# A minibinder against a Rieske domain-containing protein

The target was a Rieske domain-containing protein from Pseudomonadota.

Target sequence: MSRYRIGNEADFPSNQVKACQAGGHNLAVYALRDGYYATQAACPHLKAPLAKGKVLDDRLIQCPWHRARFDIRTGEVMDWANFPPGIQMLNVVRKEKALQTYPIKVEDGVLYVEIAD

Starting binder: GAEDLRTFAAYIEIIDALIDRYKRNPSDEAVAAAERFARKLERMAETSEPARDAYEILSVIVAFYKKDRKEAKAKKKKNN

Predicted starting complex, target first:
């Protein structure tokens, strides 16, 4: 388990997602009302950049391409890809997959992510 | 049918490669490659369900990449 500095709290606006790199890993970092969270940067469906998606209801990240939705805190699939209609054929061959999540610790206003290298 | 799934899967492999290309090097050339394949799929879409489905998937990605290039160029122009 390695620990990486990802920035100051001020760098992560509330209710937003931001792309970050830590130790050669690409991450999406979220500032929610109860704290900070990190997931893999790429949607497991087609690798869409989650940091370009939308944070919904202080809980969900919606993928910007095909509208898969995941619980930010747990990585659980809440809705699989459902747009556009042709996506249904791809869903036959690509099963639902949860997001990988990573712990964030805040110390003296600085965010750190813990990643098993 | 099974043939349609195999044809669709082949299109998805090409789309995956186009996605990987843009990730490695976000560029107008990478967008143009995605656009060319989208136009090929579009021409086949009236007579091919796998082509229609693949076109719908790729067209969302191409639109996203075009917006991304616009934003990158606007940001570079502002900074210079």
């Amino acid at each position: 388990m390695s620990r990486y500095r990802i920035g100051n709290e001020a760098d992560f606006p509330s209710n937003q997602v931001k792309a970050c790199q830590a130790g050669g890993h690409n991450l999406a970092v979220y500032a929610l009302r109860d704290g900070y969270y990190a997931t893999q940067a790429a949607c497991p469906h087609l690798k869409a950049p989650l940091a370009k998606g939308k944070v919904l209801d202080d809980r969900l990240i919606q993928c910007p391409w095909h509208r898969a939705r995941f619980d930010i805190r747990t990585g659980e699939v809440m809705d699989w890809a459902n747009f556009p209609p042709g996506i249904q054929m791809l869903n036959v061959v690509r099963k639902e997959k949860a997001l990988q999540t990573y712990p964030i610790k805040v110390e003296d206003g600085v965010l750190y992510v813990e990643i098993a290298d | 049918g099974a043939e349609d799934l195999r044809t669709f899967a082949a299109y998805i492999e090409i789309i995956d490669a186009l996605i990987d290309r843009y990730k490695r090097n976000p560029s107008d050339e990478a967008v143009a490659a995605a656009e060319r394949f989208a136009r090929k799929l579009e021409r086949m879409a009236e007579t091919s369900e796998p082509a229609r489905d693949a076109y719908e998937i790729l067209s969302v990605i191409v639109a996203f990449y075009k917006k991304d290039r616009k934003e990158a160029k606007a940001k570079k122009k502002k900074n210079n």

All structures and binding outcomes here were computed, not measured.

## Helix 3 and helix 1 at the target surface

Trial 1 introduced V60F/F64E in binder helix 3. Val60 had touched target Trp65, His66, Phe83 and Pro84, and Phe64 had touched target Pro49, Lys52, Pro64 and Trp65. Carrying both mutations, the binder was predicted to attach far less firmly than its parent, the best design so far. No reliable pose emerged. Crowding at 60 or a charge replacing the ring at 64 could have been responsible.

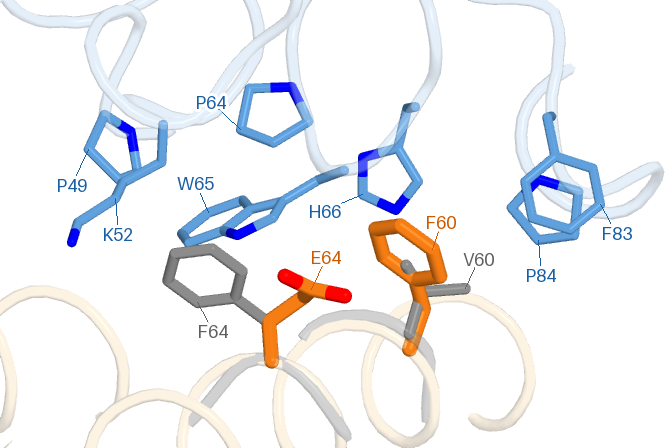
V60F/F64E laid onto the parent's pose near target Pro64, Trp65 and Phe83, with old side chains gray, new ones orange and target residues blue. Dashes in these pictures mark polar contacts in a single prediction; some don't hold up in repeat predictions, and the text doesn't count them.

Trial 2 made L5M/K23R in helix 1, where Leu5 had rested on target Met89 and Lys23 had grazed target Ala42. This variant was predicted to bind more tightly and became the parent. Met5 kept the Met89 contact, while Arg23 lay against target Lys47. Added packing may have outweighed the repulsion between these positive charges, though neither mutation was tested alone.

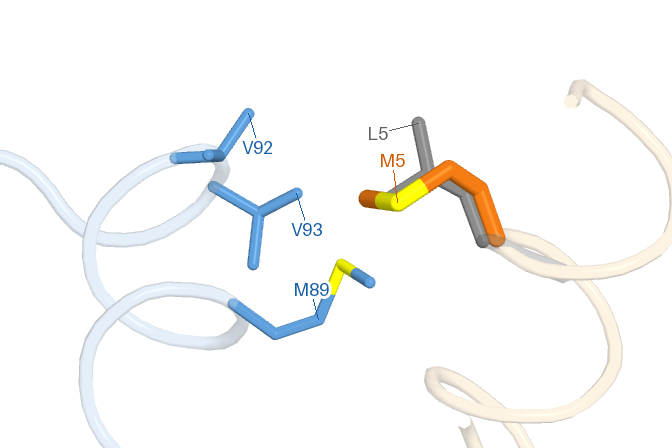
L5M beside target Met89, Val92 and Val93.

Trial 3 combined M5L/I12W/D16E/E71D. The old residues had, respectively, touched target Met89, touched Leu90, formed a salt bridge with Arg94 and brushed Lys52. The set made predicted binding much weaker, leaving no dependable pose. Tryptophan may have been too bulky at 12.

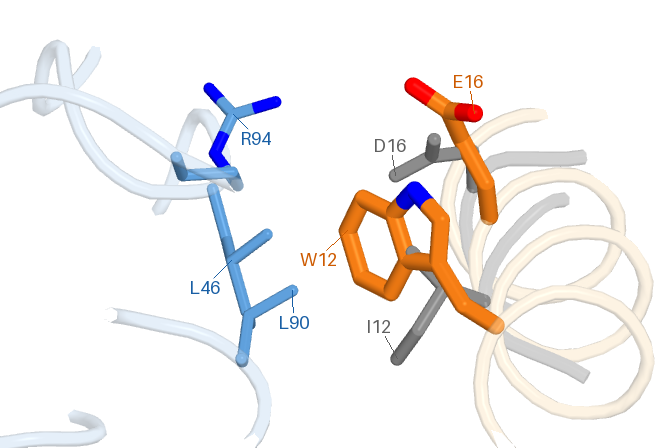
I12W/D16E near target Leu46, Leu90 and Arg94.

Trial 4 tested I19V/E71N. Ile19 had contacted target Leu46 and Trp65, while Glu71 had only skimmed target Lys52. With this pair, the binder was expected to attach far less firmly and could not be placed reliably. The shorter valine perhaps left a hydrophobic gap.

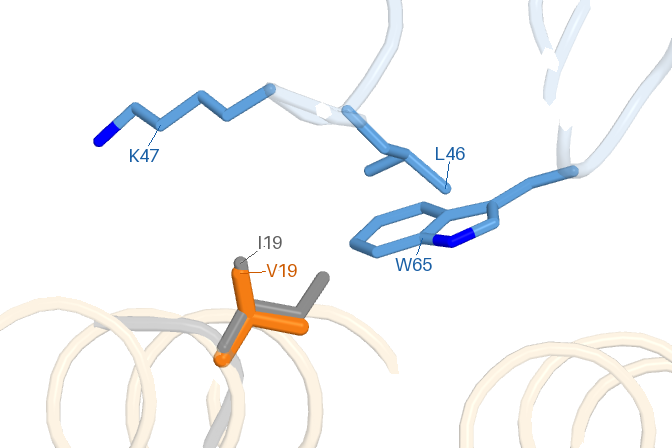
I19V laid onto the parent's pose near target Leu46, Lys47 and Trp65.

Trial 5 made F64L alone, removing the ring that met target Pro49, Lys52, Pro64 and Trp65. The variant was predicted to bind far less tightly, and its pose was uncertain. Hydrophobicity alone seemed insufficient: a broad aromatic face probably suited the proline and tryptophan rings better.

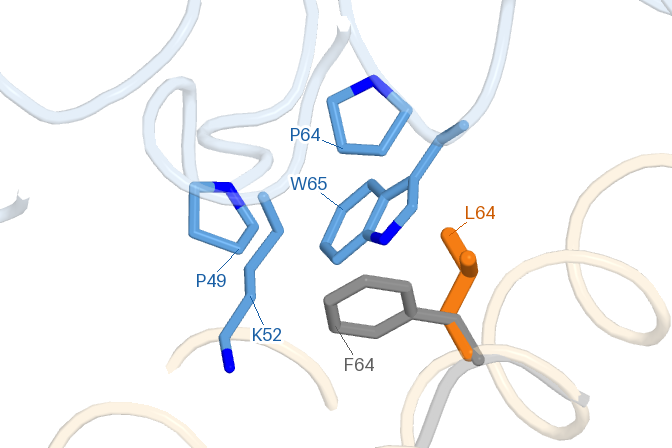
F64L laid onto the parent's pose among target Pro49, Lys52, Pro64 and Trp65.

## Around target Gly86, Met89 and Leu90

Trial 6 introduced D53A, where Asp53 had lain against target Gly86 and Met89. The mutation made predicted binding stronger and was carried forward. Ala53 kept both contacts, so the likely benefit was no longer having to strip water from a carboxylate beside a nonpolar surface.

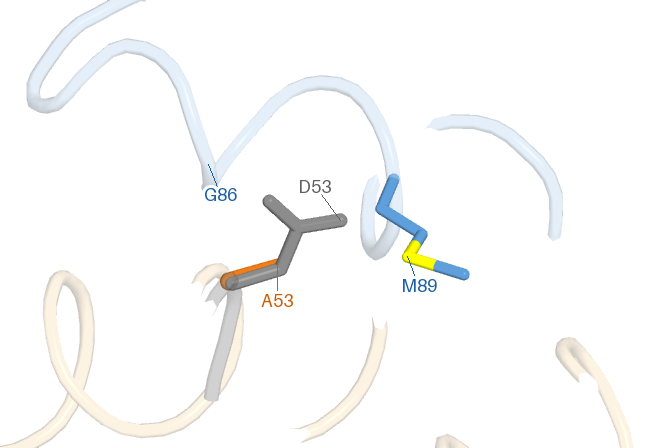
D53A beside target Gly86 and Met89.

Trial 7 combined I19V/P50Y/E56Y/I57H. Ile19 had touched target Leu46 and Trp65, and Pro50 target Met89. Glu56 had met target Pro84 and hydrogen-bonded to the Gly86 backbone. Ile57 had contacted target Gly86, Ile87 and Leu90, with a backbone hydrogen bond to His66. Carrying these mutations, the binder was modelled as attaching far less firmly. Both hydrogen bonds disappeared, Val19 lost target Leu46, and Ala53 and His57 lost target Gly86. New contacts from Phe8 to target Val93 and Glu49 to target Met89 apparently could not compensate.

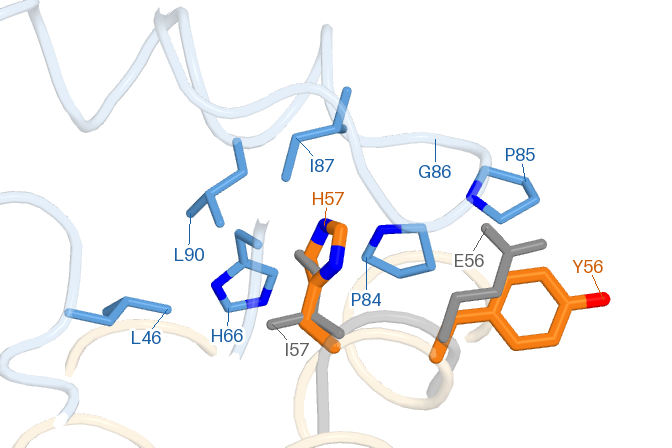
E56Y/I57H near target His66, Pro84, Gly86 and Ile87.

Trial 8 made I12K/D16N/I61L/Y65R. Ile12 had touched target Leu90, and Asp16 had paired with target Arg94. Ile61 and Tyr65 had both met target Trp65, with Ile61 also reaching His66. The variant was predicted to bind less tightly, in a different pose. Lys12 and Asn16 now met target Met89, Leu61 met target Leu90, and Arg65 had no stable partner. Losing the salt bridge and nonpolar packing together probably displaced the binder.

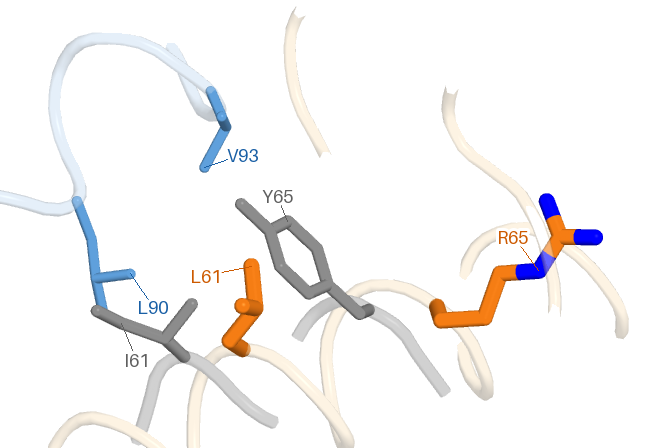
I61L/Y65R near target Leu90 and Val93, with the parent laid onto the new pose.

## The rim and the centre

Trial 9 introduced A9L/A10K/Y55F/A63D at positions that had lacked consistent target contact. The set made predicted binding stronger and gave the next parent. Leu9 just reached target Val93, the other three stayed clear, and the binder's unchanged Asp68 gained a salt bridge with target Lys52. A small adjustment of the helices may have helped, but no single mutation could be credited.

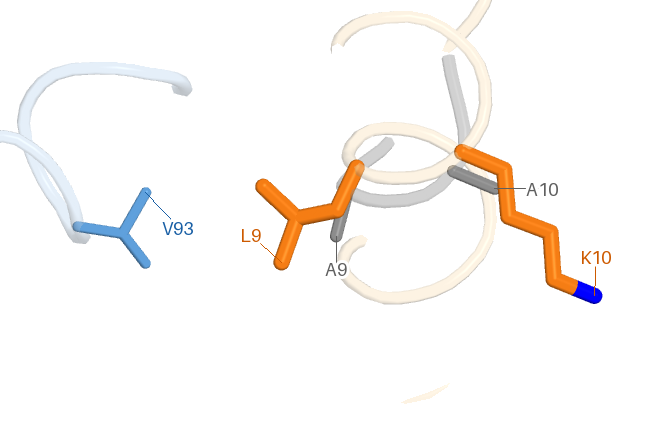
A9L/A10K with target Val93.

Trial 10 tested I12E/R23Y/I57Y/V60K. Ile12 and Arg23 had touched target Leu90 and Lys47, respectively, while Ile57 and Val60 had covered the patch around target His66, Phe83 and Ile87. With these mutations, the binder was expected to attach far less firmly, and no trustworthy pose remained. Two new charges and a bulky ring probably clashed with this largely nonpolar surface.

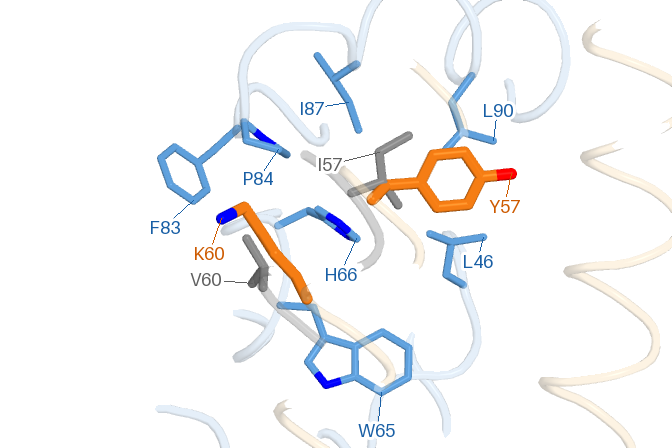
I57Y/V60K near target Trp65, His66, Phe83 and Ile87.

Trial 11 combined D16E/R23Q/K40F/V60T. Asp16 had paired with target Arg94, Arg23 had touched target Lys47, and Lys40 in helix 2 had no regular partner. Val60 had met target Trp65, His66, Phe83 and Pro84. The variant was predicted to bind less tightly. Thr60 kept only Trp65, Gln23 lost its contact, and Ile19 lost target Leu46, although Glu16 reached Leu46 and retained the salt bridge. Threonine is close to valine in size, so its polarity may have contributed.

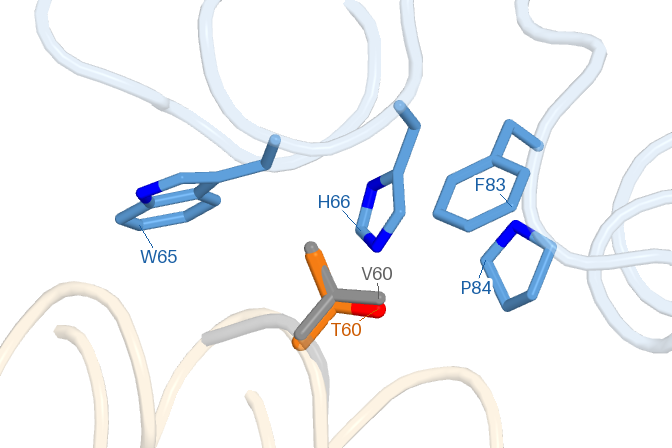
V60T among target Trp65, His66, Phe83 and Pro84.

Trial 12 made I19Y/E56V/I57F/F64V. Ile19 and Phe64 had both touched target Trp65, while Glu56 and Ile57 had supplied hydrogen bonds to target Gly86 and His66. The set made computed binding much weaker, with no credible placement. Removing the ring at 64 echoed trial 5, and larger residues at 19 and 57 may have added crowding.

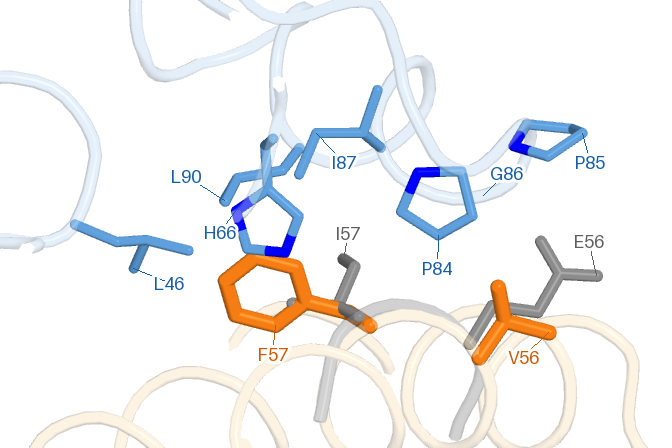
E56V/I57F laid onto the parent's pose near target His66, Pro84, Gly86 and Ile87.

## Beside target Met89 and Lys47

Trial 13 restored four starting residues with M5L/K10A/R23K/A53D. In the parent, Met5 had touched target Met89 and Val92, Arg23 target Lys47, and Ala53 target Gly86 and Met89; Lys10 had no lasting contact. Carrying these reversions, the binder was predicted to attach far less firmly, and its pose was unresolved. Returning a carboxylate to 53 probably contributed, in keeping with trial 6.

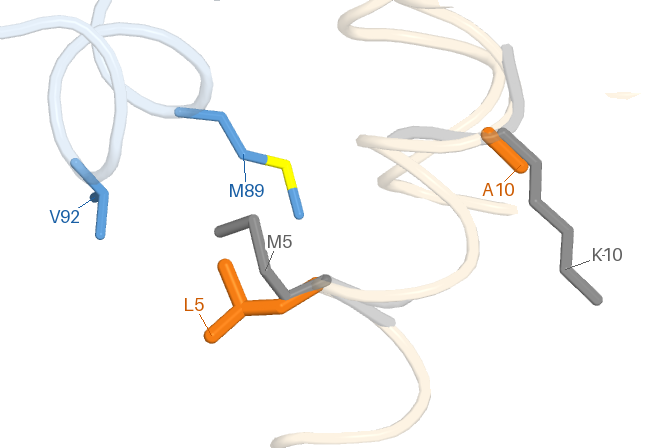
M5L/K10A laid onto the parent's pose with target Met89 and Val92.

Trial 14 tested M5L/D16E/R23K/D63P. The first three positions had contacted target Met89 and Val92, Arg94, and Lys47, respectively, while Asp63 had stayed off the target. The variant was modelled as binding less tightly. Leu5 shifted to target Val93, Lys23 only brushed target Ala42, and Glu16 kept its salt bridge. As in trial 11, Glu16 gained target Leu46 while Ile19 lost it. The bridge from Asp68 to target Lys52 also vanished, perhaps because proline distorted helix 3.

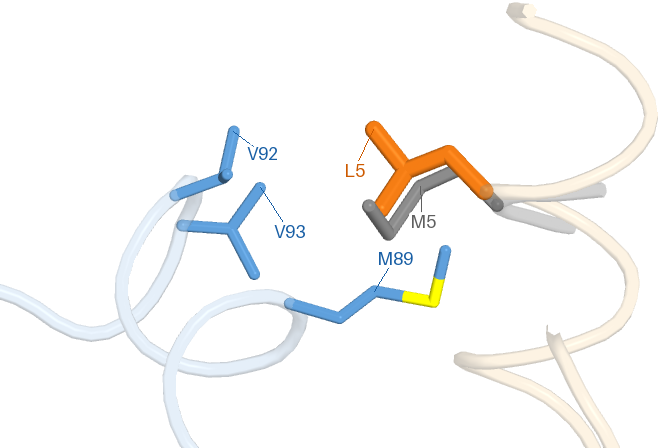
M5L beside target Met89, Val92 and Val93.

## The loop bearing target Trp65 and His66

Trial 15 made Y65R alone, where binder Tyr65 had leaned on target Trp65. The mutation made predicted binding much weaker. Arg65 still touched the tryptophan, but Val60 lost target His66. The tyrosine ring may have steadied nearby packing, though these modest contact changes did not fully explain so large a drop.

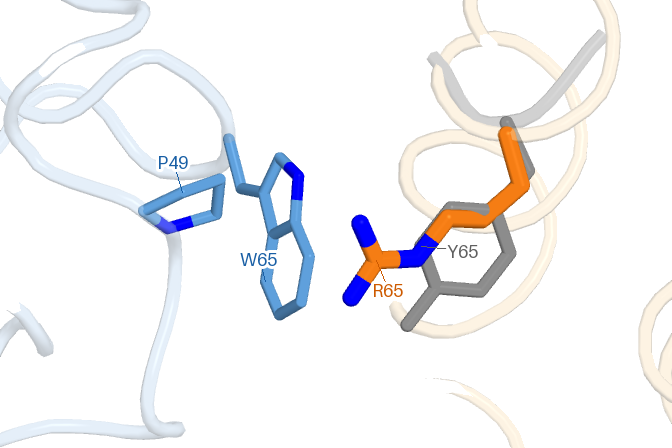
Y65R beside target Pro49 and Trp65.

Trial 16 introduced R23E/I57V. Arg23 had lain against target Lys47, and Ile57 had engaged target His66, Gly86, Ile87 and Leu90. With this pair, the binder was expected to attach far less firmly, and no reliable pose was found. Glutamate might have complemented Lys47, but lost packing at either position could have outweighed that attraction.

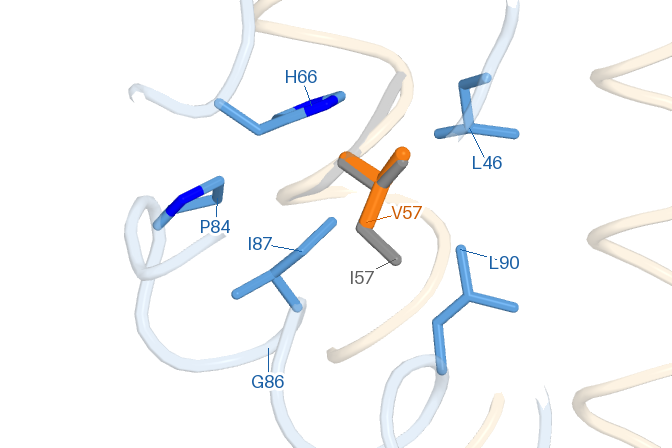
I57V laid onto the parent's pose near target His66, Gly86, Ile87 and Leu90.

## The whole interface

The best design came from trial 9 and carried L5M/A9L/A10K/K23R/D53A/Y55F/A63D. It was predicted to bind far more tightly than the starting binder, with a confidently modelled interface.

Final binder: GAEDMRTFLKYIEIIDALIDRYRRNPSDEAVAAAERFARKLERMAETSEPARAAFEILSVIVDFYKKDRKEAKAKKKKNN

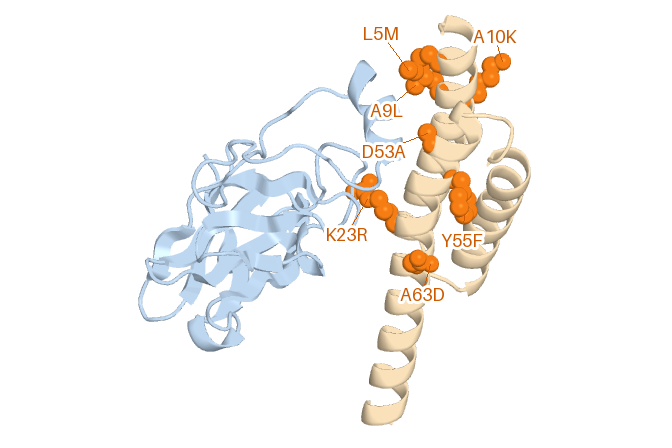
The final complex, with the target pale blue, the binder pale orange and side chains that differ from the start as orange spheres.

The predictions favored a hydrophobic face on binder helix 3, with Ile57, Val60, Ile61, Phe64 and Tyr65 covering target Trp65, His66 and their surroundings. Single mutations gave the clearest evidence, supporting aromatic rings at 64 and 65 and a small, uncharged residue at 53.

On helix 1, the favored design placed nonpolar Met5, Phe8 and Ile12 along target Met89 and Leu90, and Ile19 against target Leu46 and Trp65. Acidic Asp16, Asp20 and Asp68 paired with target Arg94, Lys47 and Lys52, respectively. Arg23 also rested on Lys47, and Glu56 hydrogen-bonded to the target Gly86 backbone.

The predictions disfavored losing either aromatic ring or keeping aspartate at 53. Less certainly, because those mutations came in groups, they also disfavored polar or bulky replacements at binder positions 12, 57 and 60, and shorter side chains at 19 and 57.